# Substitutions in a minibinder against a FAS1 domain-containing protein

The binder covers a surface of a FAS1 domain-containing protein from Hyphomicrobiaceae that combines an exposed strand edge with a largely hydrophobic patch of helix and loop, bordered by charged side chains. All structures and binding changes described here are computational predictions, not laboratory measurements.

Target sequence: MADYKKLQRFRSLMEVAGLRRKIESAGPFTIFAPTDQAILGTKLASQIDFATRNKLRRVLEDHIVVGEFSWEQLAGRRSVLISLSGSKLAIDGQVGIRIGRSRITNSDVLAANGVLHIVDAVISPRDKRAPGV

Starting binder sequence: SKERITISKKSSRKEIKEFARLALEGYRKGRRVIATIEGPEKDVLKLNIELQEKFEKLLSLPLEEAVEKLADFLAKSFEKYPGLEVEVEVN

Predicted starting complex, target first:
Amino acid sequence: MADYKKLQRFRSLMEVAGLRRKIESAGPFTIFAPTDQAILGTKLASQIDFATRNKLRRVLEDHIVVGEFSWEQLAGRRSVLISLSGSKLAIDGQVGIRIGRSRITNSDVLAANGVLHIVDAVISPRDKRAPGV
Amino acid sequence: SKERITISKKSSRKEIKEFARLALEGYRKGRRVIATIEGPEKDVLKLNIELQEKFEKLLSLPLEEAVEKLADFLAKSFEKYPGLEVEVEVN
Repeated sequence: MADYKKLQRFRSLMEVAGLRRKIESAGPFTIFAPTDQAILGTKLASQIDFATRNKLRRVLEDHIVVGEFSWEQLAGRRSVLISLSGSKLAIDGQVGIRIGRSRITNSDVLAANGVLHIVDAVISPRDKRAPGV
Repeated sequence: SKERITISKKSSRKEIKEFARLALEGYRKGRRVIATIEGPEKDVLKLNIELQEKFEKLLSLPLEEAVEKLADFLAKSFEKYPGLEVEVEVN
């Protein structure tokens, strides 16, 4: 996990969920890490929907893809990647790189076992409130 | 209609059991059950994961046994994380 100061909450979530060790012992992975500010704007850590919403671990796995996907591989095209949770990440690289409502703000941050991209919002691939249903 | 119960370290065993029953009965009847955890951020995260895992394990048990075990877990959780508050809402 990168040592960026603005990723402290994401790092803590990964540790508590038991994903840090899994990610460090395997790979390579691409991680779309939301900033502390992005996490504070959501109920990611404080709300559990037992019947219909993602568990914390599954939500975090939505941010992790097997393989190395640099900015250069994503920019200028539209891609679909499969996350560790099995969700489809529709990545639009036409103007910057966007995953749903999340945008990459810092790309190609080196990580011990892959690539990390910093994003400005939590990725919610199953959020029905998004435009387009 | 909506039902809500909030519990914390200050809550009686009876209140914690009522919380547990509302959550488990609501879930078993197919109602939407949402828990909201408030307090120190790192403790909120830990209880979030632990509560999800515990709740899932209890679903295979008879209701009354599950209620007692969830109440035990929550009471113990408030000893570990005394600053937390948990609200359950069933819609």

In the starting design, V33, A35 and I37 of binder strand 2 form backbone hydrogen bonds with target F50, I48 and S46, respectively. Binder helix 2 lies alongside, reaching from target R9 across L13 and V16 to K55 and R57. Each trial alters the current lead, meaning the best binder so far, which is initially the starting design.

## Trial 1: I49L+E53A

What I49L+E53A does to predicted binding, relative to the current lead, is essentially nothing. In binder helix 2, leucine at 49 keeps isoleucine's contact with target V16 but loses A17 and L56, while alanine at 53 gives up a salt bridge to target R57. These contacts seem dispensable here, and the lead is unchanged.

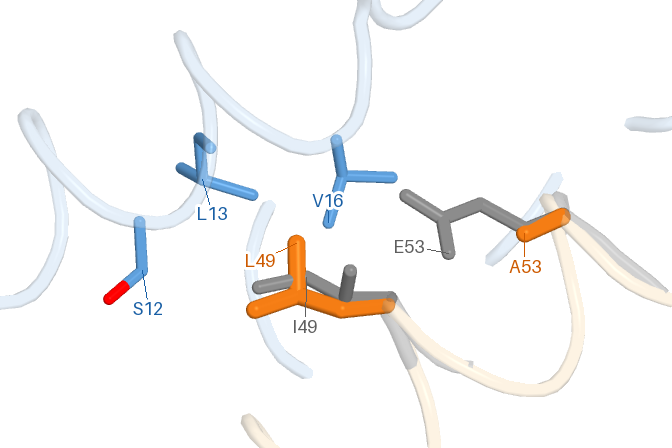
I49L+E53A near target S12, L13 and V16, with the old binder laid onto the new pose, old side chains in gray, new ones in orange and target residues in blue. The close-ups each come from a single predicted structure, whose polar contacts are dashed; a bond that most other predictions lack is treated as absent in the text.

## Trial 2: I34R+F55V

The variant modeled here is I34R+F55V, and it appears to impair binding. In the lead, strand residue I34 rests against target Q47 and D49, and helix residue F55 against target F50. The variant cannot be placed reliably on the target. Lost nonpolar packing at either site is a plausible cause.

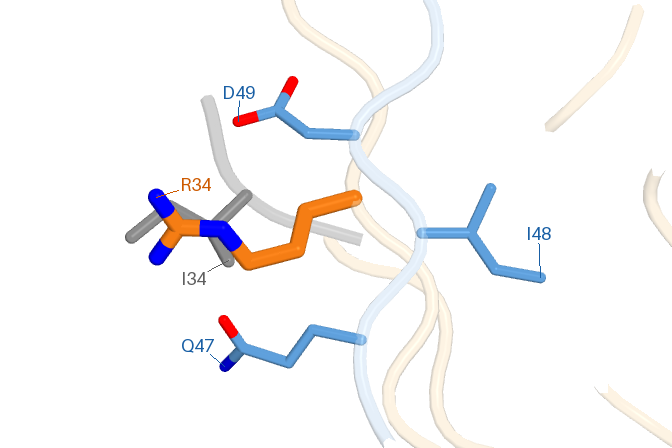
I34R beside target Q47, I48 and D49.

## Trial 3: I37V+L45S+K46E

The likely effect of I37V+L45S+K46E is that predicted binding gets weaker. Binder I37 originally pairs with the backbone of target S46, while in helix 2, L45 contacts target L13 and A45, and K46 contacts target V16. No dependable complex emerges for the variant. A small hydroxyl and a carboxylate may suit this hydrophobic patch poorly, though the substitutions cannot be separated.

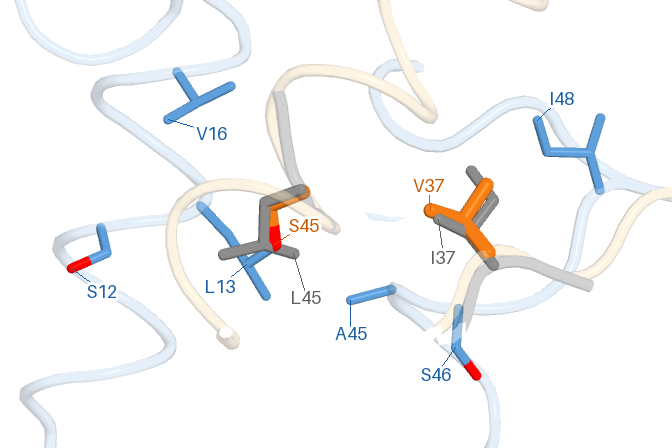
L45S and I37V, laid onto the earlier design's pose, near target L13, V16, A45 and S46.

## Trial 4: A35P+I37L+I49S

Compared with the current lead, the binder carrying A35P+I37L+I49S shows a loss of predicted affinity. Binder A35 and I37 normally pair with the target backbone, and binder I49 meets target V16, A17 and L56. The new arrangement is uncertain. Proline lacks an amide hydrogen and could disrupt strand pairing, while serine offers little hydrophobic surface.

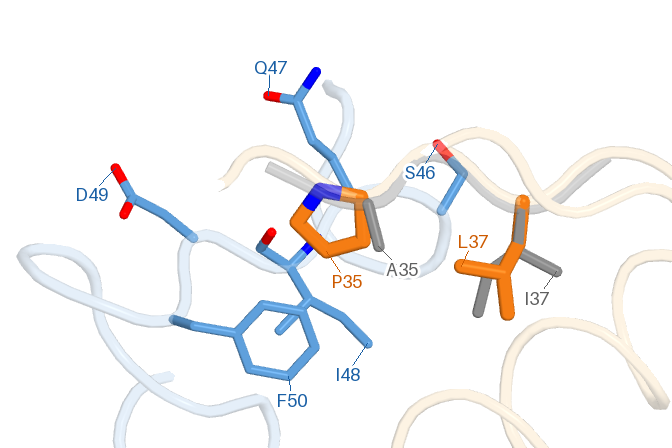
A35P and I37L, laid onto the earlier design's pose, along target S46 through F50.

## Trial 5: N48V+Q52A

The N48V+Q52A variant is expected to lose affinity. In helix 2 of the lead, N48 hydrogen-bonds to the backbone of target A45, Q52 touches target K55, and both lie against target I48. The variant has no well-defined placement. Valine's side chain cannot make the hydrogen bond and alanine has less reach, so either change could contribute.

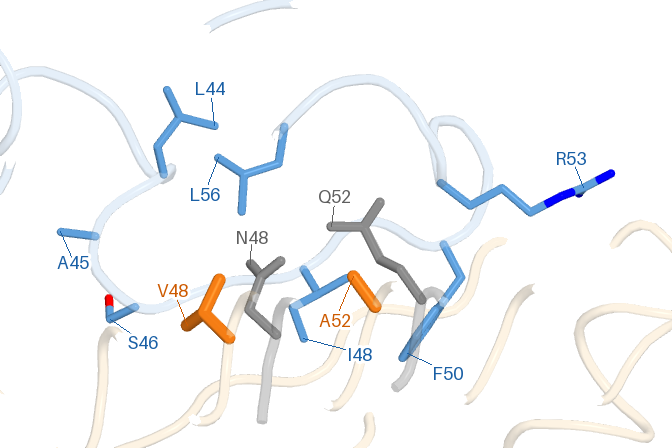
N48V+Q52A near target A45, S46, I48 and L56.

## Trial 6: L45I+I49F

The L45I+I49F variant is predicted to be a much stronger binder than the current lead. Isoleucine at binder position 45 keeps target L13 and exchanges A45 for S12 and V16. One helical turn along, phenylalanine at 49 retains target V16, A17 and L56 and also reaches R57. Together they probably fill the hydrophobic patch more completely. Both are carried forward in the new lead.

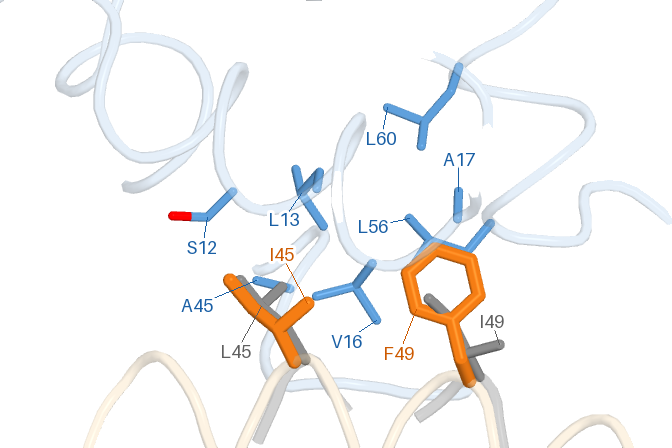
L45I+I49F against target S12, L13, V16, A17 and L56.

## Trial 7: I34K+L51F+E56R

What I34K+L51F+E56R does to predicted binding is reduce it sharply. In the lead, binder I34 contacts target Q47 and D49, binder L51 sits against target I48 and F50, and binder E56 forms a salt bridge with target K55. The variant's contacts cannot be assigned reliably. Charge reversal opposite the lysine and crowding by phenylalanine are possible reasons, as is losing the strand's isoleucine.

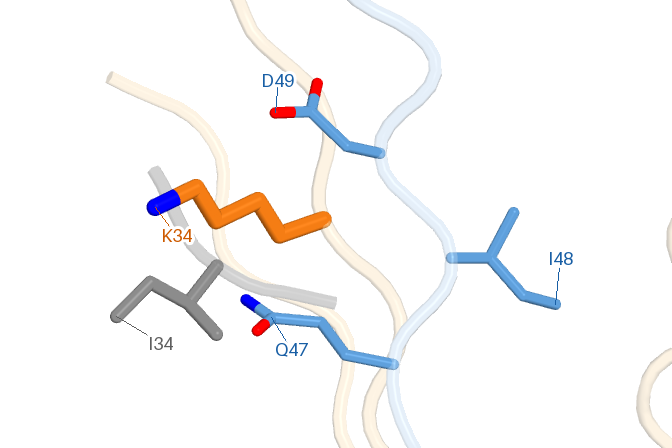
I34K beside target Q47, I48 and D49.

## Trial 8: E41W

The substitution modeled here is E41W, and it appears to enhance binding greatly. The glutamate, early in binder helix 2, forms a salt bridge with target R9. Tryptophan still lies against that arginine and extends to target L13, I39 and A45. Burying a broad aromatic surface seems to be worth more here than the charge pair. W41 joins the current lead.

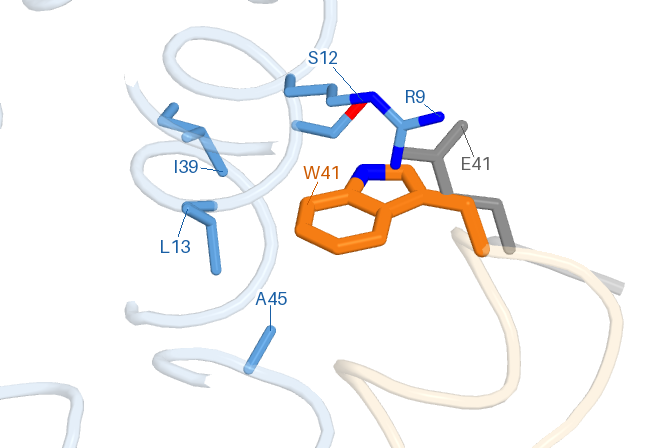
E41W among target R9, L13, I39 and A45.

## Trial 9: A35G+I45M+Q52R

The likely effect of A35G+I45M+Q52R is that modeled binding gets much weaker. Glycine at binder position 35 keeps the backbone bond to target I48 but loses alanine's contact with target F50. Methionine at 45 meets the same residues as isoleucine, and arginine at 52 trades target K55 for N54. The hydrogen bond from binder T36 to target Q47 also disappears, suggesting that a loosened strand is part of the cost.

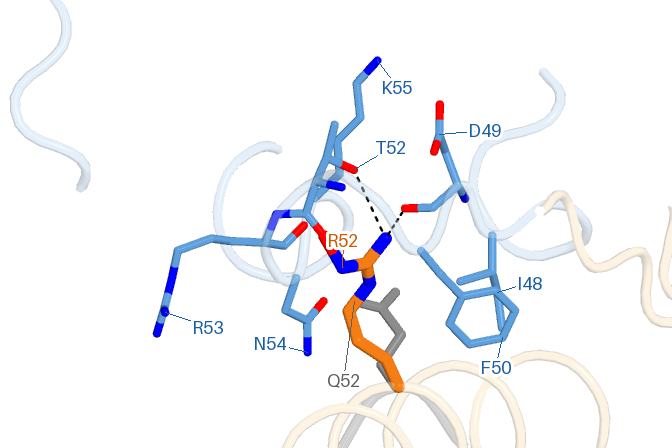
Q52R near target I48, N54 and K55.

## Trial 10: W41E+N48K

Compared with the current lead, the binder carrying W41E+N48K shows a large loss of predicted affinity. No reliable bound arrangement is found. W41E removes the ring that covers target R9, L13, I39 and A45, reversing the gain of trial 8. N48K puts a long, charged side chain where asparagine bonds to the backbone of target A45, but any added penalty cannot be separated from the reversion.

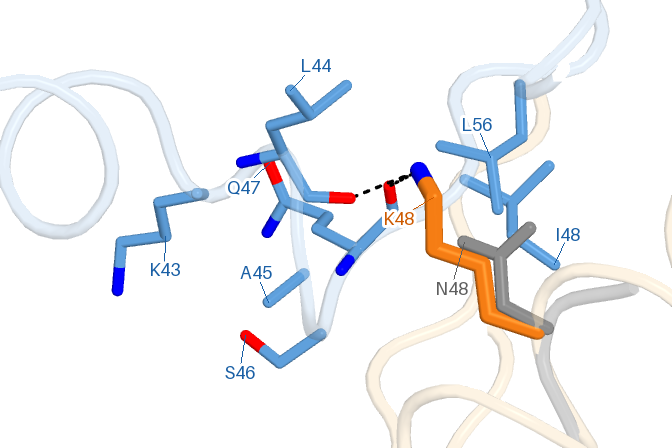
N48K near target L44, A45, I48 and L56.

## Trial 11: R32H

The R32H variant is expected to keep the affinity of the current lead. On binder strand 2, a salt bridge to target D49 becomes a hydrogen bond. Elsewhere, binder Q52 shifts from target K55 to the backbone of N54, and binder E56 loses its salt bridge to target K55 while gaining contact with R53. These polar interactions appear exchangeable, and the lead retains R32.

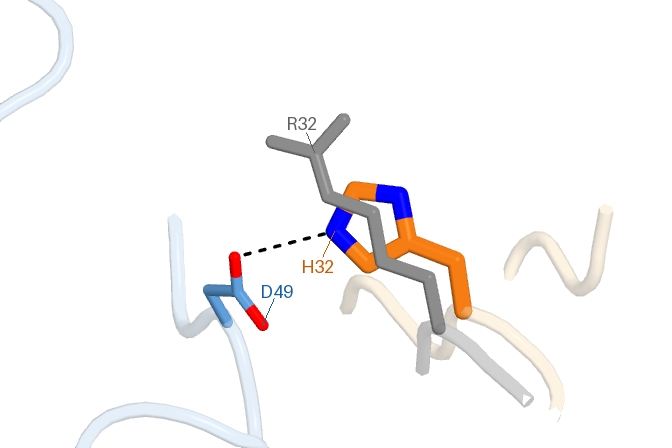
R32H beside target D49.

## Trial 12: G83E

The G83E variant is about the same as the current lead in predicted binding. Position 83 lies in a binder loop, where neither glycine nor glutamate makes a persistent contact with the target. The added charge is presumably too remote to matter, and it is not carried forward.

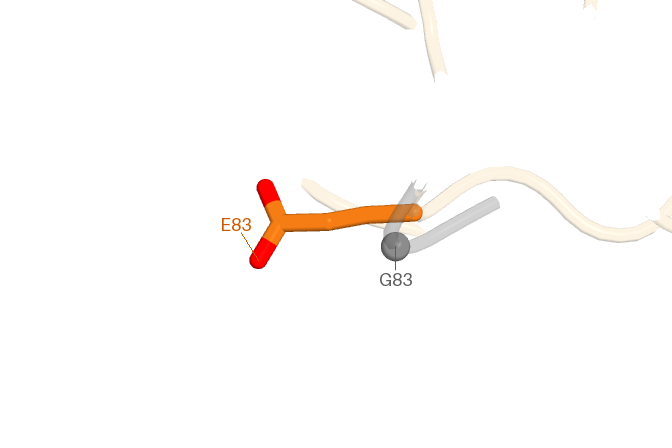
G83E, with no target residue close enough to be drawn.

## Trial 13: Y27N+I45M

What Y27N+I45M does to computed binding is reduce it greatly. Y27, in binder helix 1, leans on target F50, which the shorter asparagine only grazes. Methionine at binder position 45 preserves the contacts with target S12, L13 and V16. The contacts point toward poorer cover of target F50, but I45M also appears in the unfavorable trial 9, so it may share responsibility.

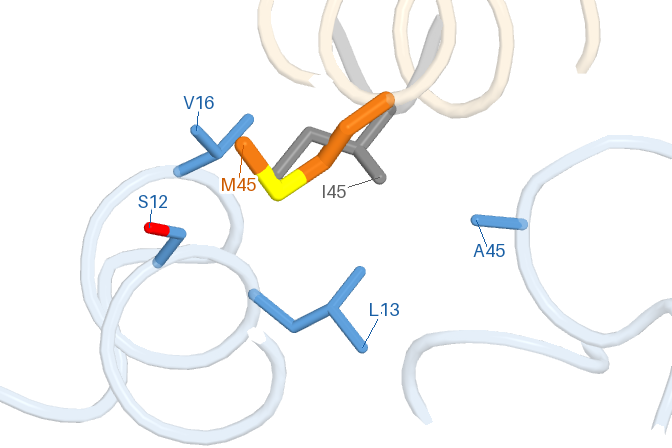
I45M near target S12, L13, V16 and A45.

## Trial 14: Q52A

The substitution modeled here is Q52A, and it appears to leave binding unaffected. Alanine in binder helix 2 keeps the contact with target I48 and loses the one with K55, so glutamine's polar end seems to add little. This suggests that N48V is the more damaging change in trial 5, although the lead differs between the two trials. Q52 stays in the lead.

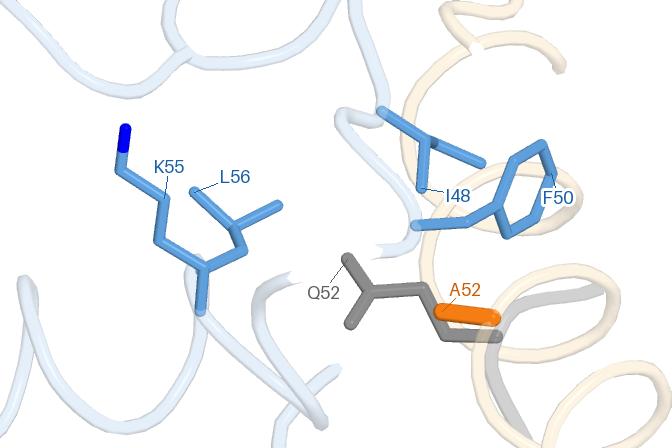
Q52A near target I48, F50, K55 and L56.

## Trial 15: A35S+K42R+Q52K

The likely effect of A35S+K42R+Q52K is that predicted binding gets much weaker. Binder S35 preserves alanine's contacts. In helix 2, R42 hydrogen-bonds to target S12, which lysine scarcely reaches, and K52 bonds to the target backbone at D49, F50 and T52. However, binder T36 loses its bond to target Q47, and binder E56 its salt bridge to target K55. The contacts do not clearly explain so large a decline, but added hydrogen bonds evidently guarantee no gain.

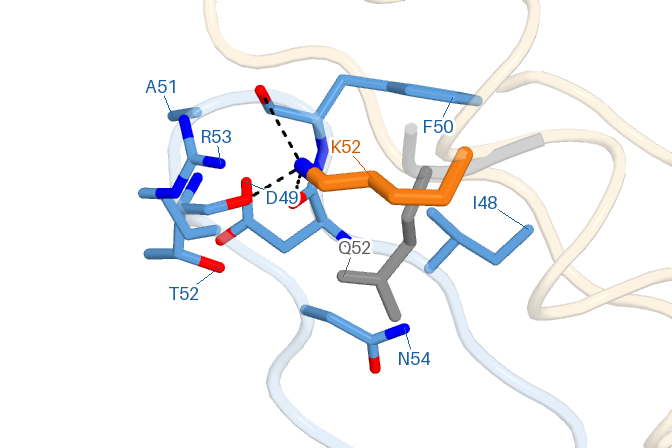
Q52K near target I48, D49, F50 and T52.

## Trial 16: I45Y+N48S+F55W

Compared with the current lead, the binder carrying I45Y+N48S+F55W shows a gain in predicted affinity. Tyrosine at binder position 45 leaves target S12 and V16, lies against R9, L13 and A45, and hydrogen-bonds to R9. Binder W41 shifts from target L13, I39 and A45 to Q8 and S12. Binder S48 keeps the bond to the backbone of target A45, though it no longer reaches target I48 or L56, and binder W55 maintains contact with target F50.

The rings at binder positions 41 and 45 may cover the target helix better together, but no substitution can be credited alone. All three enter the lead.

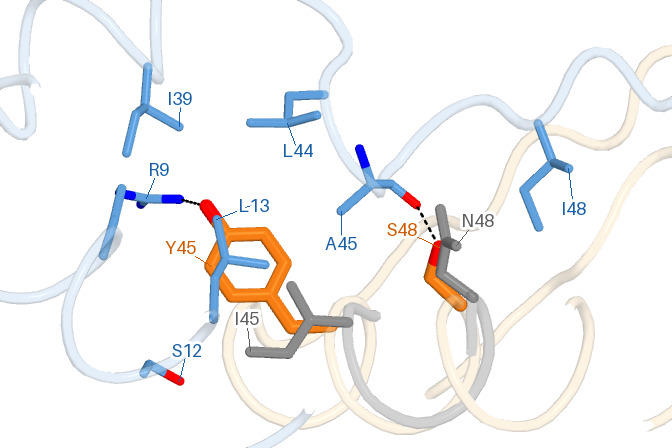
I45Y and N48S near target R9, S12, L13 and A45.

## Trial 17: A35D

The A35D variant is predicted to lose a great deal of affinity. On binder strand 2, alanine pairs with the backbone of target I48 and touches F50. Aspartate loses that pairing, bonds instead to the backbone of target F50, and brings its negative charge close to target D49. Binder V33 also loses its packing against target F50, as does binder L51 against target I48. Repulsion and a disturbed hydrophobic cluster probably account for the result.

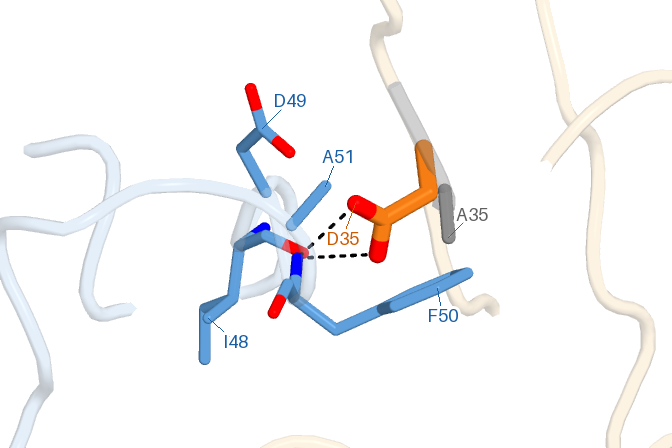
A35D beside target I48, D49, F50 and A51.

## Trial 18: Y45V+F49I

The Y45V+F49I variant is computed to be a much weaker binder than the current lead. Valine at binder position 45 touches target L13 and V16 but gives up R9 and A45, while isoleucine at 49 meets target L56 in place of R57. Binder W41 moves from target Q8 to L13, and binder E56 gains a salt bridge to target R53. These adjustments apparently cannot replace the surface of the aromatic rings.

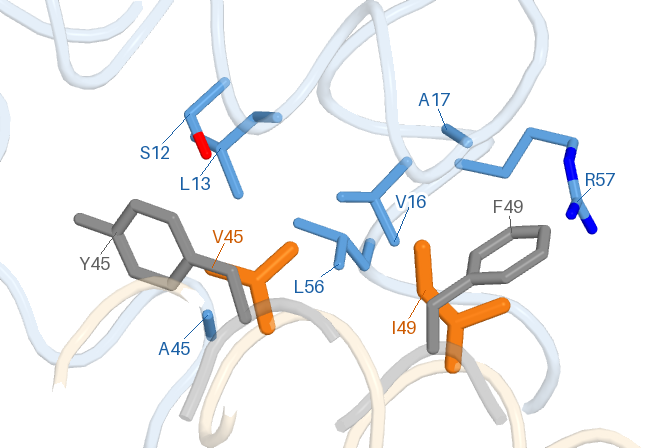
Y45V+F49I near target L13, V16, A17, L56 and R57.

## Trial 19: R32P

What R32P does to predicted binding is essentially nothing. Proline removes the salt bridge from binder strand 2 to target D49 and makes no lasting contact of its own. As with R32H, this suggests that the charge pair contributes little. Proline may be tolerated because binder position 32 lies just outside the stretch that pairs with the target backbone. The lead is unchanged.

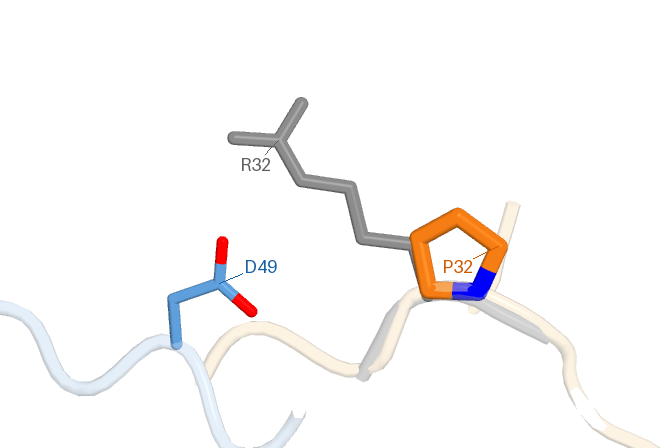
R32P beside target D49.

## The final design and what the target favors

The best design overall is the lead from trial 16, which carries E41W+L45Y+N48S+I49F+F55W relative to the start. It is predicted to bind far better than the starting design, and its interface is modeled with confidence.

Final binder sequence: SKERITISKKSSRKEIKEFARLALEGYRKGRRVIATIEGPWKDVYKLSFELQEKWEKLLSLPLEEAVEKLADFLAKSFEKYPGLEVEVEVN

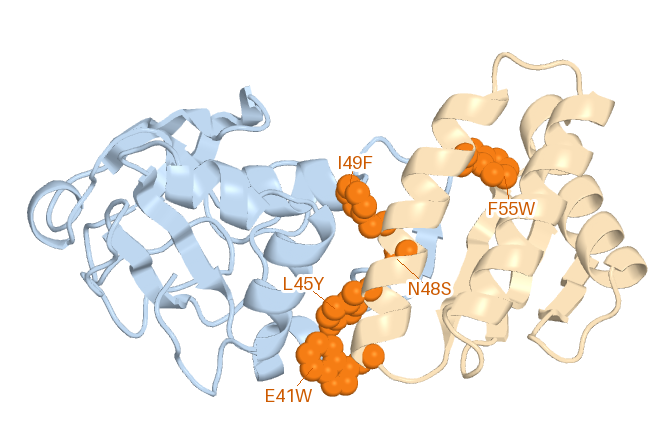
The whole final complex, with the target in pale blue, the binder in pale orange and side chains that differ from the start as orange spheres.

The predictions favor a binder that pairs with the target's strand edge through V33, A35 and I37 and covers the neighboring helical patch with large aromatic side chains. Tryptophan at binder position 41 has the most direct support, while Y45 and F49 are supported only in combinations. Binder position 48 appears to suit a compact polar residue, asparagine or serine, that can bond to the backbone of target A45. Target F50 is best kept enclosed by binder Y27, V33, A35, L51 and an aromatic residue at 55.

The clearest thing to avoid is a negative charge at binder position 35, next to target D49. Alanine is the safest choice there, since proline, glycine and serine also occur only in variants predicted to be weaker. Combined substitutions likewise argue against shrinking the side chains around target F50, or placing serine, valine or methionine at binder position 45. By contrast, the salt bridges from binder R32 and E53 and the amide of binder Q52 seem optional. Overall, the predictions favor intact backbone pairing and broad hydrophobic cover over additional charged contacts.